# A two-helix minibinder against an OmpH family protein

A tyrosine stands out in this binding site, with a ring for packing and a hydroxyl for hydrogen bonding. It belongs to our target, an OmpH family outer membrane protein from a Gemmatimonadota bacterium. All structures and outcomes here are computational predictions, untested by experiment.

Target sequence: MSISRLGAAVFLSLLITSPLAAQGTKVGFVNTAQVWAEYGPAQEATNQFQAAFAGYERELNMLRADYQQQAAQYEQQMRTMTPEARQTREQQLQNKAVELQQREQELTDLAEQRQNELYNPVLEEIRAVLEEIRVEGGYGLILDAVSQAILVADPALELTQQVLTRLQARSGSEGGT

Starting binder, 67 residues: EKELKIAFSIAFYAAVMALFAKQIEDVLDNSDPGSPEAKEKLREIEQSAKRFAEFFERQMEKLEKED

The predicted pose of the binder on its target:
């Protein structure tokens, strides 16, 4: 090969490989924590769930304290009780322990139900916006920037503000009029 | 998708924990932190936050089991 034809072959190879290497899957990324923190309906869901959860825990704390107080009273009183009175009181305490455990499970189930009522509608809104932006932008996938140790990236692939803008437009439209 | 649910579930639970932290900050900023009232309120918030963290762990375990 002459030097000029070898140079042309290498140049053509570089040109061909460069476009092919650049045509990989287009990957976007989103800061999911920022989307949740800055989207108003997500903030409302978060506030309402925290308040509900704190209320459930307050009820459980009161029930646990009541049970503990009654158990302590029995321990003080048992020395002066007949065997029949002790047996009756111990059965009452056992029944109350079962009721407390049942209420603990009920409040756990209520927390899960409240979580689902508040969280799921917001998640579905975000999922729909992510899919819209993925299709419109020609992305093959969108990664969670929080879970990825992204040190440097093309700013055009960072989609957080675009997602928030789209979500906020939907919220304003639903909240308007 | 399971990965989308996990990512936003973590974001949601982190946001709830941040509200507990904000409540602690508000007590410290708006009261005498040495007072018995402030100490009791802080203990209540910290206990609720701890139990929420336990709830969060259980919810994440359930998400890991969903297929």

That tyrosine, the target's Y119, meets the binder's first helix at K5, F8, S9 and F12. The second helix lies against the target's F49 and F53, with polar contacts on either side. Each step makes substitutions in the reference, the best design so far, and is compared with it.

## Around Y119 and the neighbouring aromatic rings

Step 1. Under K to L at position 5 and F to N at position 20, the interface is predicted to become weaker. Binder L5 keeps the backbone hydrogen bond to target Y119 and adds packing against it. Binder N20 hydrogen-bonds to target Q50, where the ring used to pack. The lost ring or lost charge may matter, but the contacts offer no clear explanation.

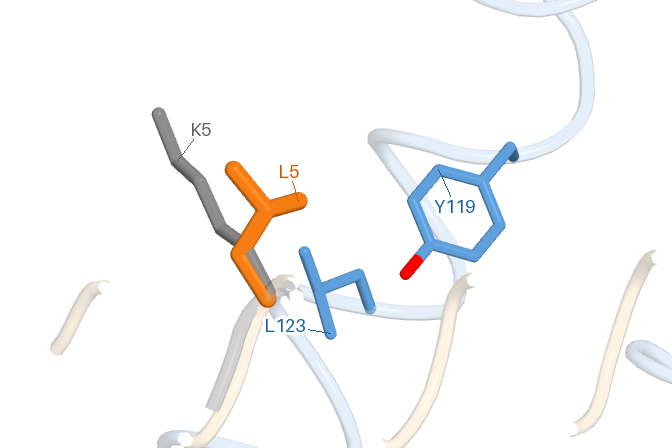
K to L at position 5 beside target Y119 and L123, with the old side chain gray, the new one orange and target residues blue. The close-ups each come from a single predicted structure, whose polar contacts are dashed; the description keeps to bonds found in a majority of the models.

Step 2. Following F to H at position 12, F to M at position 20 and R to E at position 51, the binder is expected to bind far less tightly. Its H12 stays among the target's aromatic rings but loses T46, and its M20 only grazes target Q50. Binder E51 gains a salt bridge to target R64 while facing a like charge at E57, formerly its partner. Polar histidine may suit the aromatic cluster poorly, though all three substitutions could contribute.

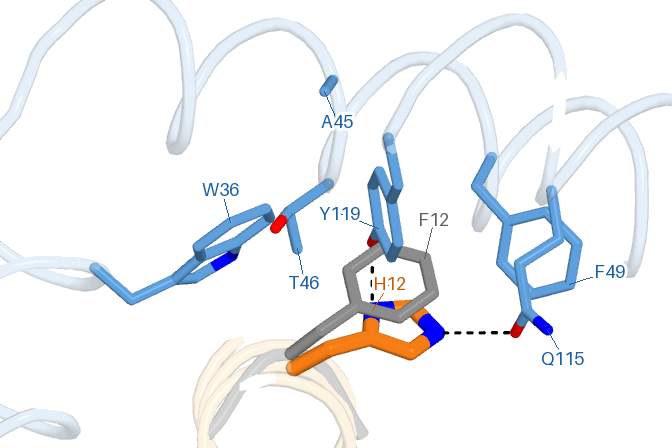
F to H at position 12, with target W36, T46, F49 and Y119.

Step 3. The variant with F to Y at position 20 and F to R at position 55 shows essentially no change in predicted affinity. Binder Y20 still packs against target Q50. Binder R55 gives up the target's F49 and F53 but hydrogen-bonds to Q115 and the backbone of A111. Those bonds may compensate for the missing ring.

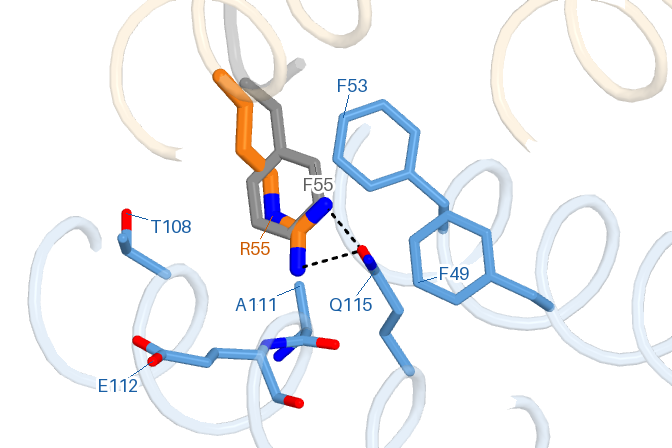
F to R at position 55, with target F49, F53, A111 and Q115.

Step 4. Introduced together, L to S at position 4, L to E at position 19 and F to H at position 52 are a large setback for predicted binding. Binder S4 replaces packing on target L123 and R127 with a hydrogen bond to R127. Binder E19 loses target T46 and N47, and binder H52 loses target F49. Each substitution makes a hydrophobic contact polar, so lost nonpolar burial is a plausible shared cause.

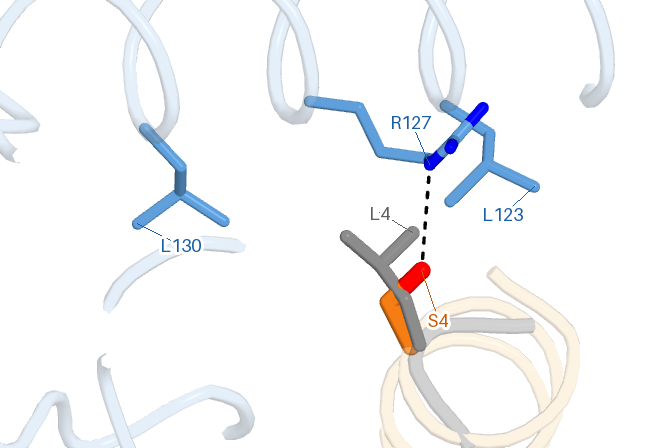
L to S at position 4, with target L123, R127 and L130.

## The helix bearing T46, Q50 and E57

Step 5. Under A to P at position 15 and Q to F at position 23, the modelled interface becomes much weaker. In the reference, binder A15 rests on target T46 and binder Q23 hydrogen-bonds to target Q50. The variant cannot be placed reliably, so its contacts are unknown. Proline lacks the backbone NH that a helix needs, which makes it a suspect in the middle of the first helix.

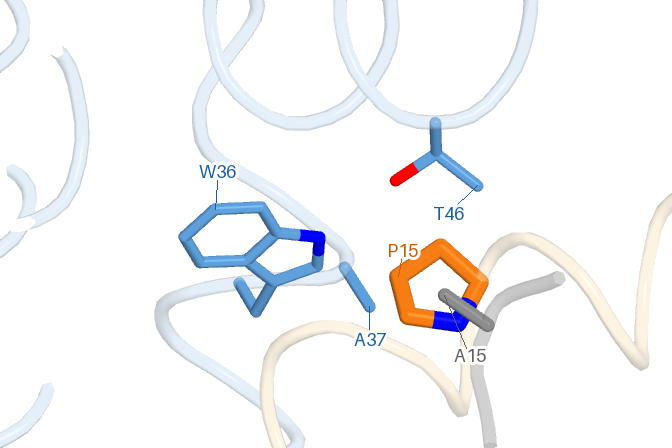
A to P at position 15, with the variant laid onto the earlier design's pose near target W36, A37 and T46.

Step 6. Following E to I at position 44 and R to P at position 51, the binder is predicted to bind about as tightly as the reference, which we keep. Its salt bridges to target R58 and E57 both disappear. Binder I44 makes no lasting contact, while P51 packs on target F53 and E57 and no longer holds a positive charge near R64. The bridges appear dispensable, and even proline is tolerated in this pairing.

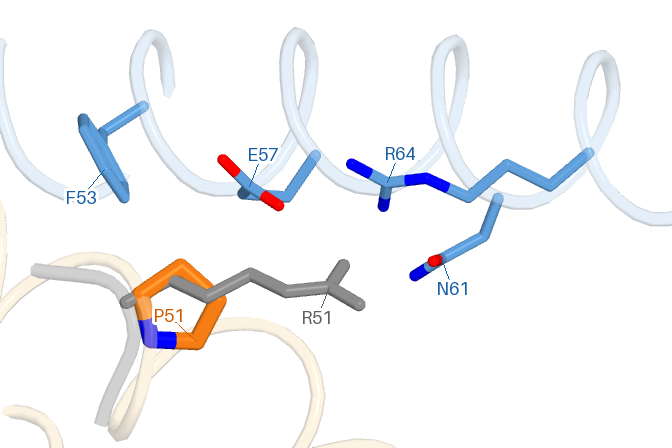
R to P at position 51, with target F53, E57 and R64.

## Q115 and the flanks of the site

Step 7. The variant with K to R at position 5 and Q to N at position 59 leaves computed affinity about the same. Binder R5 keeps the backbone bond to target Y119, adds a hydrogen bond to N120 and packs on L123. The shorter binder N59 still bonds to target Q115 but no longer reaches E112. A gain and a loss may cancel, or both may be minor.

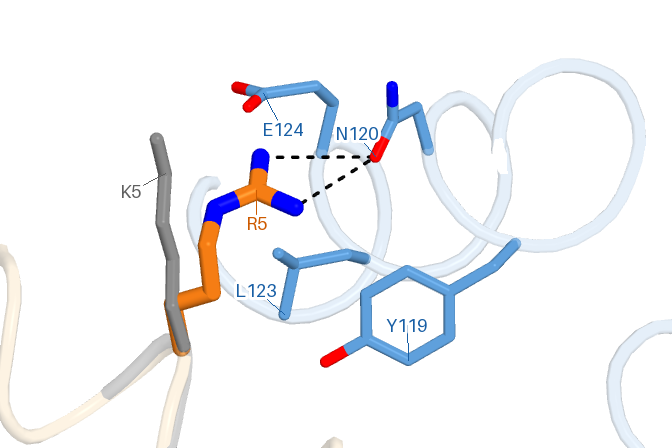
K to R at position 5, with target Y119, N120 and L123.

Step 8. Introduced together, V to Y at position 16, L to K at position 19 and F to I at position 55 are a major setback for predicted binding. Binder Y16 fits a much larger side chain against the same target residues, F49 and Q50. Binder K19 loses target N47 but hydrogen-bonds to Q50. Binder I55 loses target F49, A111 and Q115, and touches T108. Crowding at 16 and shorter reach at 55 are both possible causes.

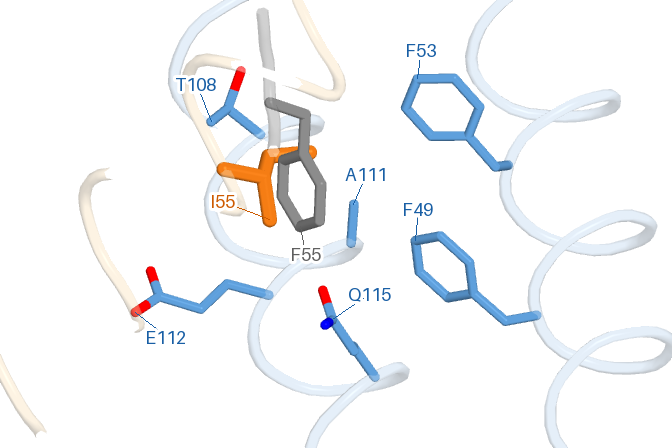
F to I at position 55, with target F49, F53, T108 and Q115.

Step 9. Under A to N at position 15 and F to M at position 55, the interface is expected to weaken. Binder N15 leaves target T46 for W36 and A37, and binder M55 loses target F53 and Q115. Methionine offers neither a flat ring nor arginine's hydrogen bonds, which may explain part of the loss. Asparagine also favors a helix less than alanine does.

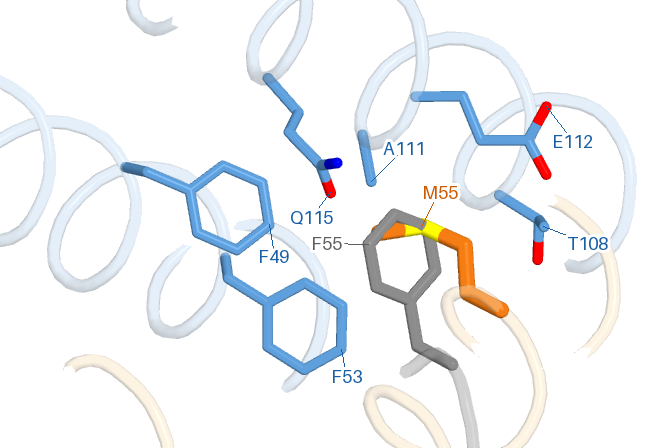
F to M at position 55, with target F49, F53, E112 and Q115.

## The hydrophobic pocket and the patch by F53

Step 10. Following F to W at position 8 and F to N at position 12, the binder is predicted to bind far less tightly. The reference's F8 fills a pocket formed by target T32, V35, Y119, L123, I126 and L130, with its F12 among the rings next door. No dependable binding geometry emerges for the variant. Tryptophan may be too bulky for the pocket, and asparagine too small and polar for the rings.

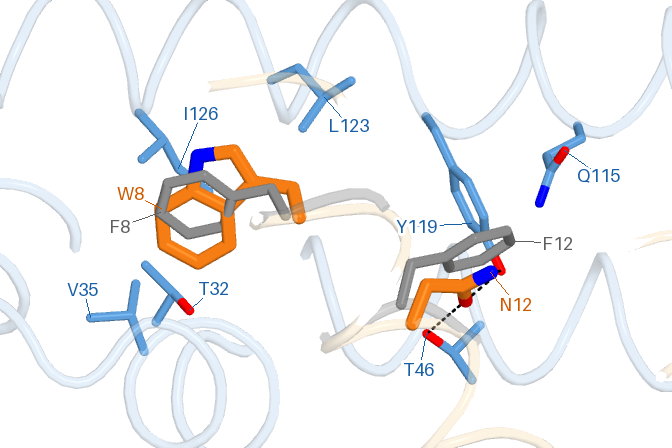
F to W at position 8 and F to N at position 12, with target T32, V35, Y119 and L123.

Step 11. The variant with K to R at position 5, L to V at position 19 and F to Y at position 55 shows a gain in predicted affinity and becomes the reference. Binder R5 adds packing on target L123, while V19 retains only target Q50. Binder Y55 keeps the ring's packing on target F49, F53, A111 and E112 and hydrogen-bonds to Q115, as binder Q59 loses its own bond there. Tyrosine plausibly suits this half-aromatic, half-polar patch, although no variant tests it alone.

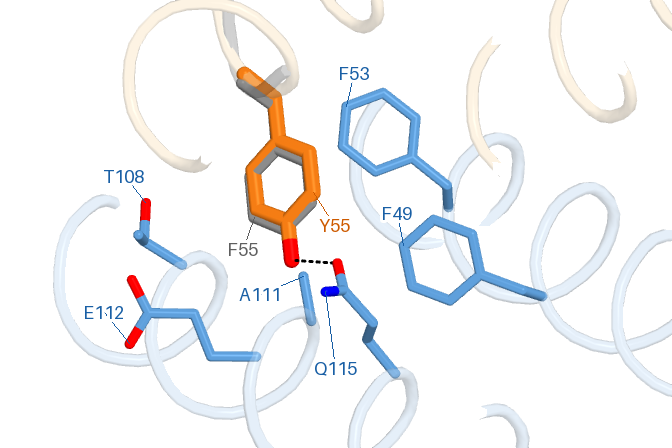
F to Y at position 55, with target F49, F53, E112 and Q115.

## From W36 to the R127 edge

Step 12. Introduced together, L to K at position 4, F to L at position 12 and Y to S at position 13 are a severe setback for predicted binding. Binder K4 leaves target L123 and R127, and binder S13 leaves target Q115. Binder L12 retains only target W36 and Y119. With binder R5 and A7 also losing contact, this end of the helix seems to loosen as a whole.

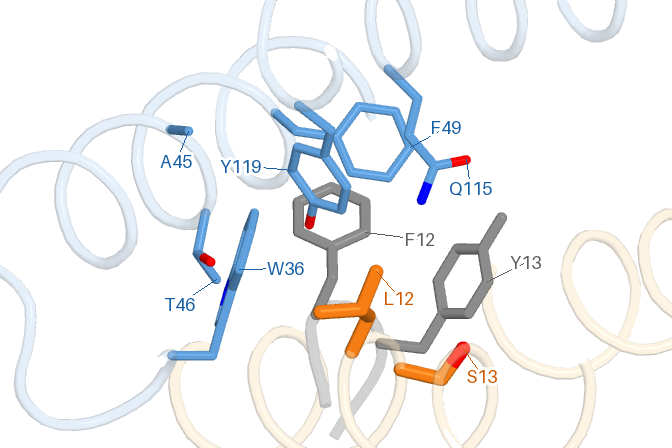
F to L at position 12 and Y to S at position 13, with target W36, F49, Q115 and Y119.

Step 13. Under E to D at position 1 and A to E at position 14, the interface is predicted to become stronger, and both substitutions enter the reference. Binder E1 had a salt bridge to target R127 but lay near the like-charged E124, whereas D1 merely brushes R127. Binder position 14 has no stable contact before or after. Reduced repulsion might help, but the contacts do not really explain the gain.

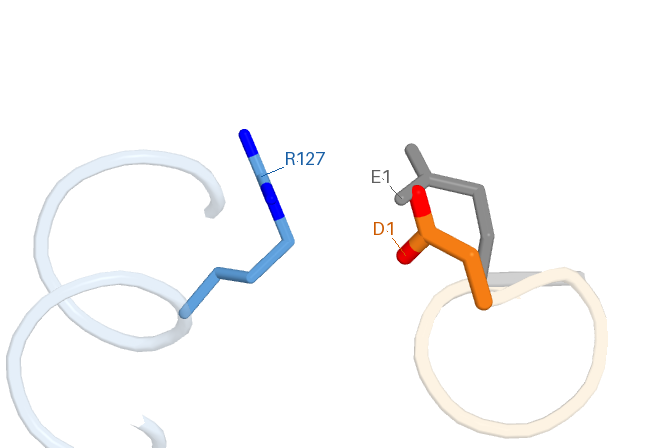
E to D at position 1, beside target R127.

Step 14. Following A to G at position 7 and R to N at position 58, the binder is expected to bind about as tightly as the reference, which stays in place. Binder A7 packed on target D144, and G7 only skims D144 and T32. The binder's N58 loses the arginine's faint contact with target T108. Both contacts seem to contribute little.

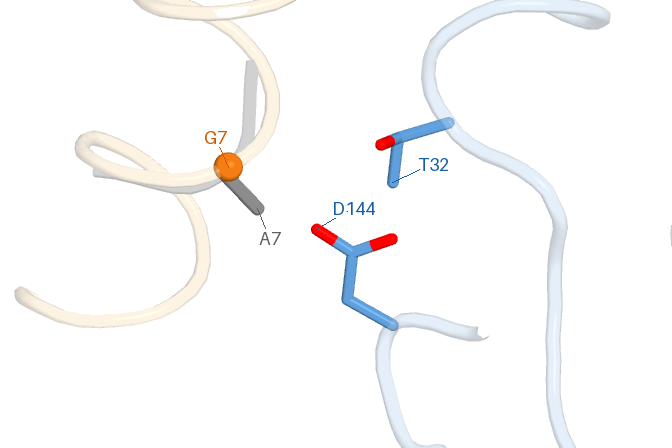
A to G at position 7, with target T32 and D144.

## The groove beside Y119

Step 15. The variant with F to P at position 8 and R to A at position 51 shows a large loss in computed affinity. Of the hydrophobic pocket, binder P8 touches only target L123. The binder shifts position, and its R5 and S9 lose hydrogen bonds to target Y119. Binder A51 still packs on target F53 and E57, so an emptied pocket and a disturbed helix are the likelier causes.

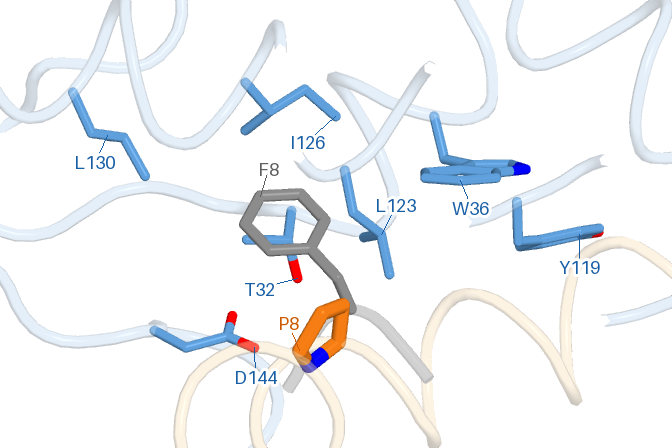
F to P at position 8, with target T32, Y119, L123, I126 and L130.

Step 16. Introduced together, F to L at position 12, F to M at position 20 and E to M at position 44 are a setback for predicted binding. Binder L12 loses target F49, M20 scarcely reaches target Q50, and M44 leaves target R58. Binder S9 and Y13 also lose hydrogen bonds to the target. Leucine is hydrophobic, but may not span the aromatic cluster as phenylalanine does.

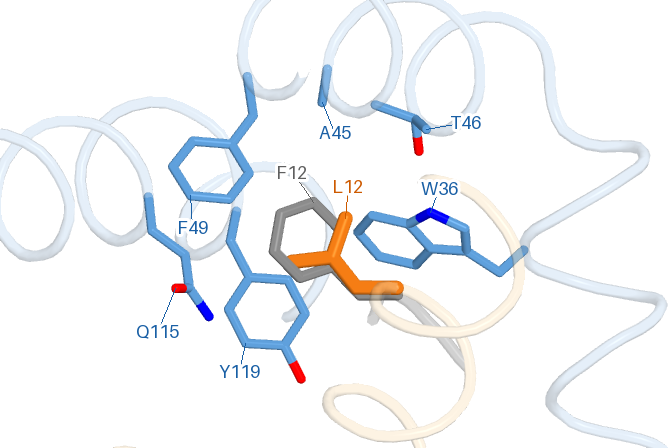
F to L at position 12, with target W36, T46, F49 and Y119.

Step 17. Under F to Y at position 12 and R to E at position 51, the modelled interface becomes weaker. Binder Y12 keeps the target's aromatic rings but loses T46, and binder E51 puts a negative charge beside target E57. A poorly accommodated hydroxyl, charge repulsion or both could be responsible.

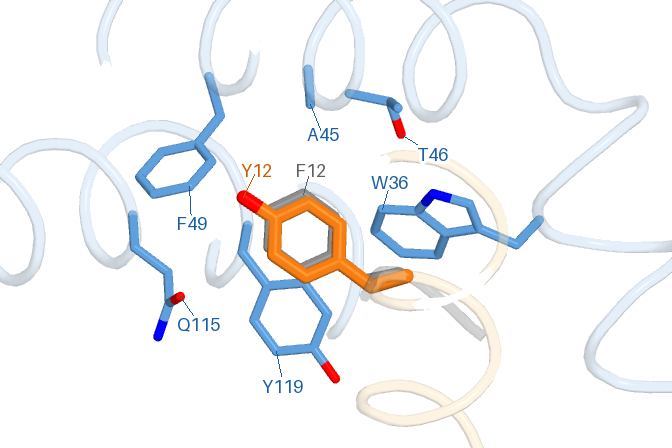
F to Y at position 12, with target W36, T46, F49 and Y119.

## What the target asks of a binder

The best design comes from step 13 and carries D1, R5, E14, V19 and Y55. It is predicted to bind better than the starting binder, with a confidently modelled interface.

Its sequence: DKELRIAFSIAFYEAVMAVFAKQIEDVLDNSDPGSPEAKEKLREIEQSAKRFAEYFERQMEKLEKED

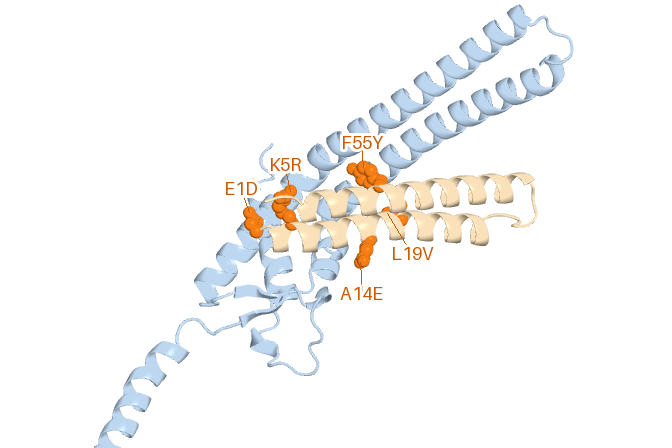
The whole final complex, with the target pale blue, the binder pale orange and side chains that differ from the start as orange spheres.

Every step combines substitutions, so these preferences are inferences. The predictions favor phenylalanine at binder position 8, filling the pocket by target L123 and I126, and at position 12, between target W36, F49 and Y119. Every variant replacing either ring fares worse. They also favor keeping binder L4 and F52 hydrophobic and A15 and V16 compact.

At binder position 55, the favored residue is tyrosine, which packs on target F49 and F53 while hydrogen-bonding to Q115. Variants with isoleucine or methionine there lose ground. Binder positions 7, 44 and 58 appear more permissive.

The predictions argue against proline within the first helix, polar replacements for hydrophobic contacts unless new bonds compensate, and glutamate at binder position 51 facing target E57. Above all, they favor well-fitted rings in the centre of the site over salt bridges at its rim.